Researcher: The target is a bacterial PP2C-type Ser/Thr phosphatase of the Stp1/IreP family: MRFEAAATTDPGLRRPDNEDAYLLDTERGLFCVADGMGGHAAGEVASRLAVEALAREMARPDAGAPLDARLRAAVAAANRAILEAAGRDPTLVGMGTTLTALALATDDRSFTIAHIGDSRAYLYRQGALTQLTADHTWVQQQVDAGLLTPEEARRHPLASMLTRALGISDDPEVDIIHGELEPGDLILLCSDGLTGMVDDAELAAILARDDLPLDGLARELTAAANRNGGMDNITAILIRAEA

The starting binder is a nanobody, numbered sequentially along its chain: QVQLQESGGGLVQAGGSLRLSCAASGNISGIEAMGWYRQAPGKERELVASINNDGDTLYADSVKGRFTISRDNAKNTVYLQMNSLKPEDTAVYYCAAYRPNLFDEERNEFTVKIYWGQGTQVTVSS

Where does it sit?

Modeller: Against the target's helical residues W138, Q141, E152 and R155, and loop residues that include H156 to L158, M161 to R164, I168, S169 and D171. CDR3 supplies most of the contacts, while CDR2 lies near the target's R155 and P157. All structures and outcomes here are computed by a prediction model, with nothing measured in a lab.

Researcher: The binder's F103, in CDR3, rests against the target's S169. What does F103->N do?

Modeller: Predicted affinity falls sharply, and the model cannot place the binder with confidence. A small polar amide probably cannot replace the broad ring against this target loop.

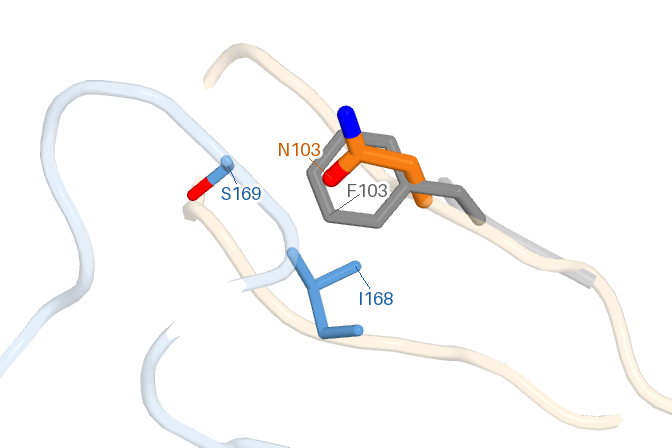
F103->N beside the target's I168 and S169, with the old side chain in gray, the new one in orange and target residues in blue. Throughout, dashed lines are the polar contacts of just the one model drawn; the discussion ignores those that don't recur across predictions.

Researcher: What about N52->D in CDR2, where the asparagine touches the target's P157?

Modeller: Predicted affinity holds about level. D52 still touches P157, though the binder's A33 loses the target's L158. Aspartate is close to asparagine in shape, which may be enough here.

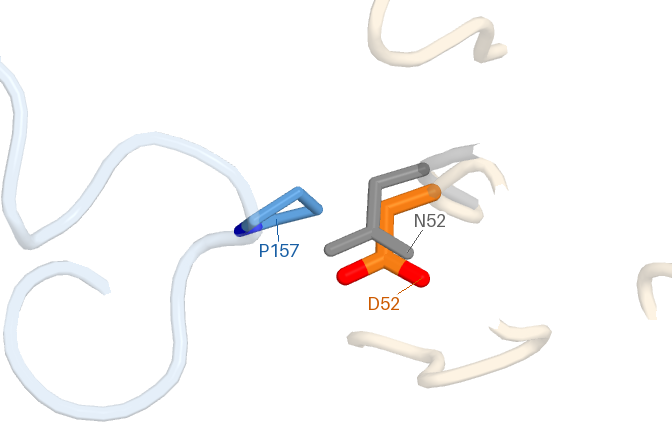
N52->D with the target's P157.

Researcher: P100 in CDR3 lies against the target's M161. How does P100->A fare?

Modeller: There is no real change in predicted affinity. Alanine keeps the M161 contact, so a small nonpolar side chain seems sufficient in this design, even without proline's rigidity.

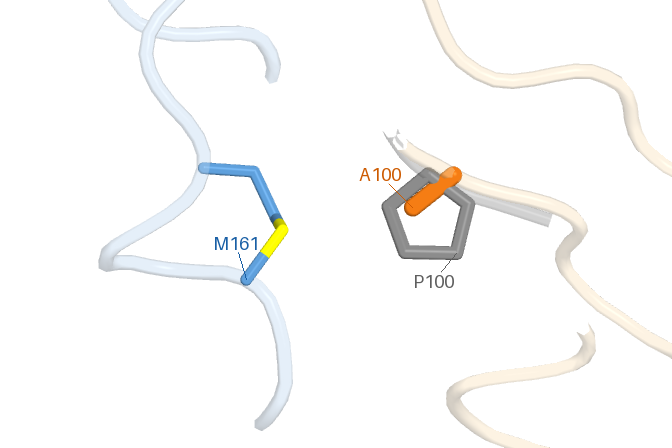
P100->A next to the target's M161.

Researcher: Take E32->H/F103->M/R107->D. E32 in CDR1 grazes the target's M161, F103 meets S169, and R107 in CDR3 just brushes Q141.

Modeller: Predicted affinity falls. The pose shifts: H32 reaches the target's L158 and M161, but neither M103 nor D107 holds a steady contact. The binder's D56 gains a salt bridge to the target's R15, while its Y98 leaves the target's W138. Losing the ring at 103 may contribute, but the edits cannot be separated.

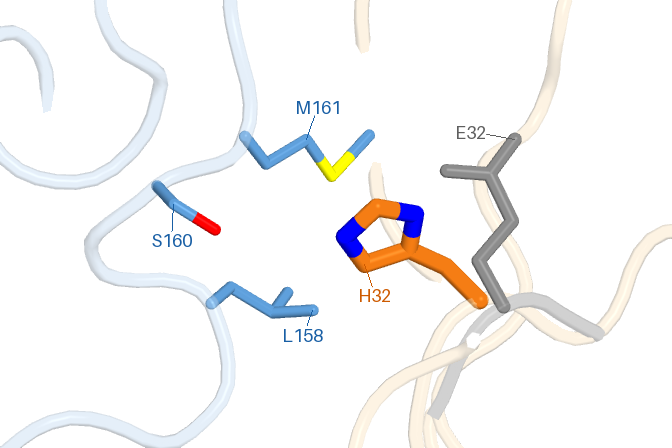
E32->H near the target's L158, S160 and M161, with the old binder laid onto the new pose.

Researcher: And V112->P? That CDR3 valine nestles against the target's W138 and L158.

Modeller: It brings a steep fall in predicted affinity, with no reliable pose. Proline restricts the backbone and removes its NH, so it may distort the stretch that presents valine to this hydrophobic patch.

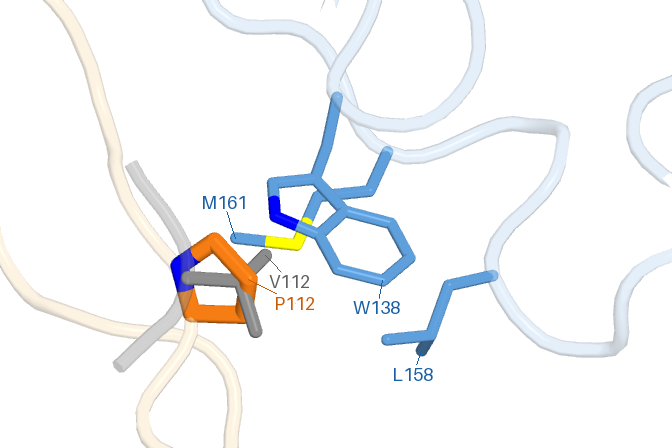
V112->P among the target's W138, L158 and M161.

Researcher: F110 in CDR3 makes a backbone-to-backbone hydrogen bond with the target's T163 and leans on T163 and I168. What happens with F110->L?

Modeller: Predicted affinity rises, making this the best design so far. L110 keeps the hydrogen bond and the same neighbours, so the contacts don't explain the gain. Perhaps the smaller leucine fits more easily.

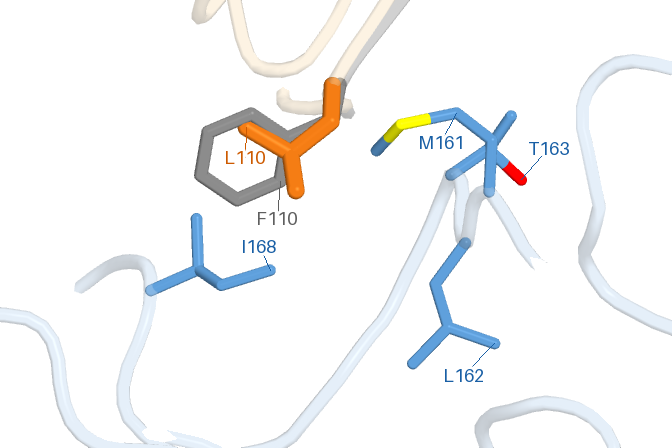
F110->L with the target's M161, L162, T163 and I168.

Researcher: With L110 carried forward, consider E109->Q. This CDR3 glutamate hydrogen-bonds to the target's Q141, touches T163 and R164, and forms a salt bridge with R164.

Modeller: Predicted affinity is essentially unchanged, so E109 stays. Glutamine gives up the salt bridge but keeps the hydrogen bond and both packing contacts. The charge therefore seems dispensable.

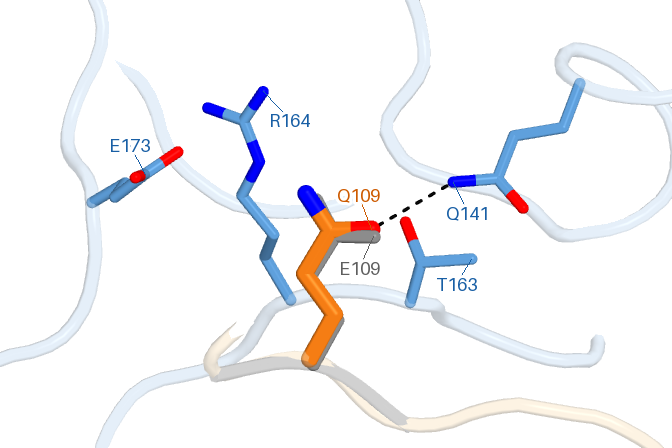
E109->Q with the target's Q141, T163, R164 and E173.

Researcher: What does V112->P do in the L110 design, where the valine still meets the target's W138 and L158?

Modeller: Once again predicted affinity falls a long way, and no dependable pose emerges. Leucine nearby evidently does not offset the likely backbone strain.

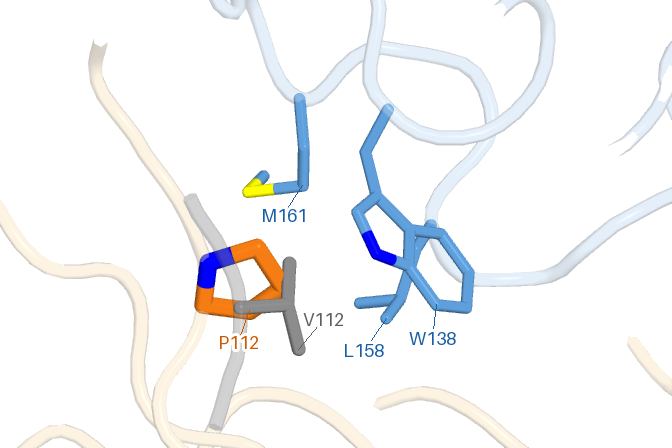
V112->P beside the target's W138, L158 and M161.

Researcher: How about L58->N/F103->Y/E109->Q? L58 in CDR2 covers the target's R155, H156 and P157, F103 now touches I168 as well as S169, and E109 has its links to Q141, T163 and R164.

Modeller: Predicted affinity rises sharply, and this variant becomes the best design so far. N58 touches only R155, Y103 keeps I168 and S169, and Q109 keeps Q141 and T163. Elsewhere, the binder's framework residue L47 gains packing and a backbone hydrogen bond with the target's E152. The binder's A33 moves from L158 to P157, which its N52 leaves.

A smaller, polar residue at 58 may let the framework settle against the target's helix, while tyrosine preserves the ring at 103. E109->Q alone made little difference, which points toward the other edits or the combination, but no single edit can take the credit.

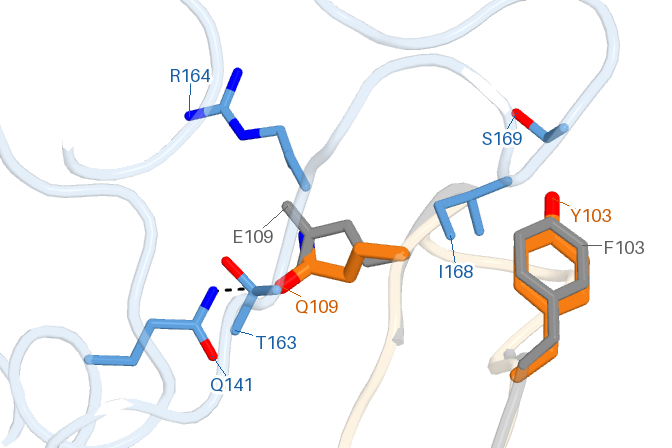
E109->Q and F103->Y with the target's Q141, T163, R164, I168 and S169.

Researcher: Building on that design, what of N58->F/P100->A/Q109->E? N58 touches the target's R155, P100 now meets both L158 and M161, and Q109 contacts Q141 and T163.

Modeller: The fall in predicted affinity is large. F58 adds P157 and E109 regains the R164 salt bridge, but A100 loses L158. The binder's L47 also loses its E152 contact and its backbone hydrogen bonds to E152 and R155. Swaps at 100 and 109 mattered little in earlier designs, so bulk at 58 displacing the framework is a plausible cause, though it is not isolated.

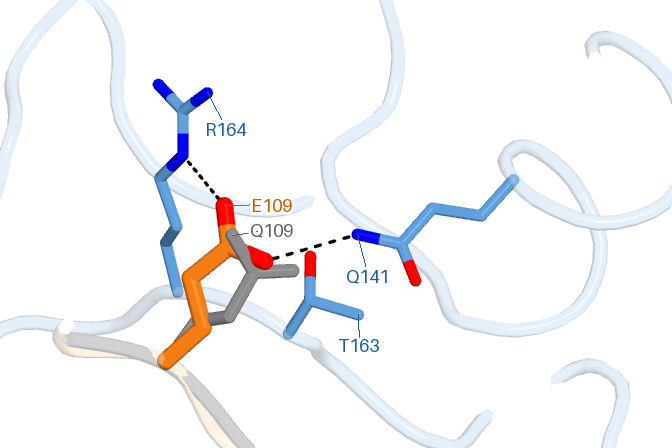
Q109->E with the target's Q141, T163 and R164.

Researcher: Consider A33->I/Q109->H/T111->L. A33 in CDR1 sits against the target's P157, Q109 hydrogen-bonds to Q141 and touches T163, and T111 in CDR3 only skims W138 and M161.

Modeller: Predicted affinity falls heavily, and the model finds no convincing placement. Larger side chains at 33 and 111 could crowd the interface, and histidine may not reproduce glutamine's hydrogen bond. Which of these matters remains unclear.

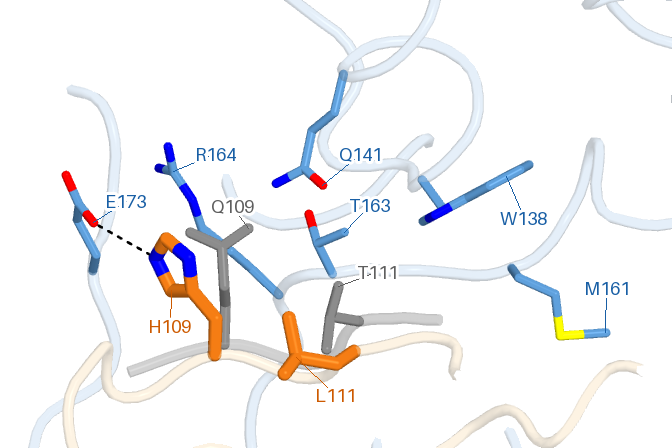
Q109->H and T111->L with the target's W138, Q141, M161, T163, R164 and E173.

Researcher: Y98 in CDR3 lies against the target's W138, H156 and L158, and hydrogen-bonds to H156. What does Y98->R give?

Modeller: A large fall in predicted affinity, without a trustworthy pose. A flexible, charged side chain is probably a poor substitute for a ring among these aromatic and nonpolar neighbours.

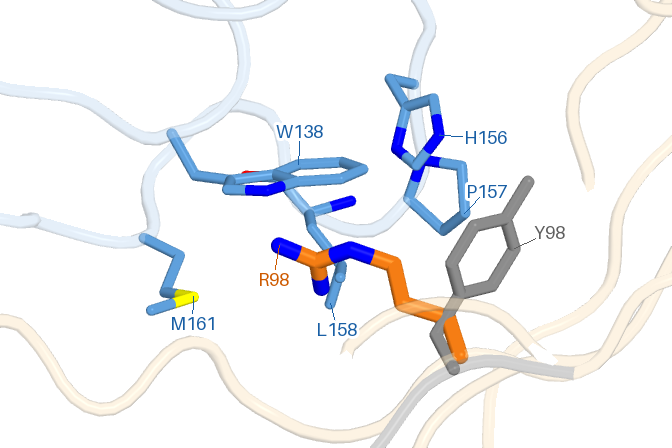
Y98->R near the target's W138, H156, P157, L158 and M161, with the variant laid onto the earlier design's pose.

Researcher: And Y98->W, replacing that same tyrosine?

Modeller: Predicted affinity stays about where it was, so Y98 is kept. Tryptophan retains W138, H156 and L158 and adds P157, though the H156 hydrogen bond goes and the binder's L47 no longer rests against R155. Alongside arginine, this suggests that aromatic surface matters more than the hydroxyl.

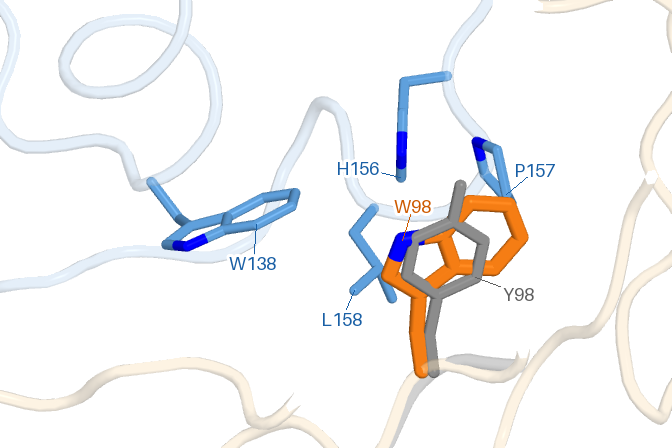
Y98->W with the target's W138, H156, P157 and L158.

Researcher: What about Y98->T/L110->W/T111->A? Y98 has the contacts just described, L110 bonds to the target's T163 backbone and touches I168, and T111 lightly brushes W138 and M161.

Modeller: Predicted affinity falls steeply, leaving the pose uncertain. Threonine removes the ring at 98, and tryptophan adds bulk where leucine did better than phenylalanine. Either could be responsible, and a part for A111 cannot be excluded.

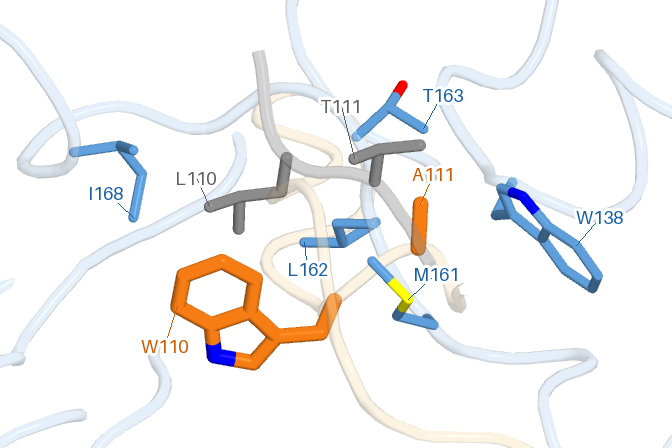
L110->W and T111->A with the target's W138, M161, L162, T163 and I168, the variant laid onto the earlier design's pose.

Researcher: Which design comes out best overall?

Modeller: The one carrying L58->N/F103->Y/E109->Q/F110->L. Its predicted affinity is far above the starting design's, and its modelled interface is confident. Its sequence is: QVQLQESGGGLVQAGGSLRLSCAASGNISGIEAMGWYRQAPGKERELVASINNDGDTNYADSVKGRFTISRDNAKNTVYLQMNSLKPEDTAVYYCAAYRPNLYDEERNQLTVKIYWGQGTQVTVSS

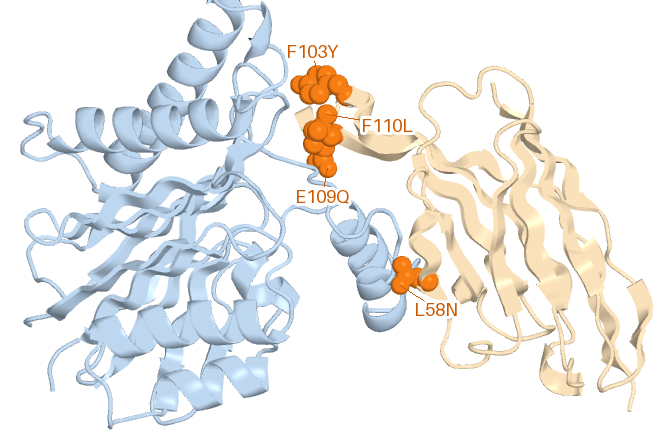
The whole final complex, with the target in pale blue, the binder in pale orange and the side chains that differ from the start as orange spheres.

Researcher: So what does this target want from a binder?

Modeller: The predictions favor a CDR3 that covers the target's W138, H156, L158 and M161 with an aromatic residue at 98, supported by P100, V112 and I114. They also favor a ring at 103 against the target's I168 and S169, and leucine at 110, with its backbone bonded to the target's T163. At 109, glutamine or glutamate can hydrogen-bond to the target's Q141, and the R164 salt bridge appears optional. Asparagine at 58 accompanies the binder's L47 settling against the target's E152 and R155, though that evidence comes only from combined edits.

The predictions argue against proline at 112, arginine at 98 and asparagine at 103. More tentatively, they also discourage extra bulk at 33, 58, 110 and 111.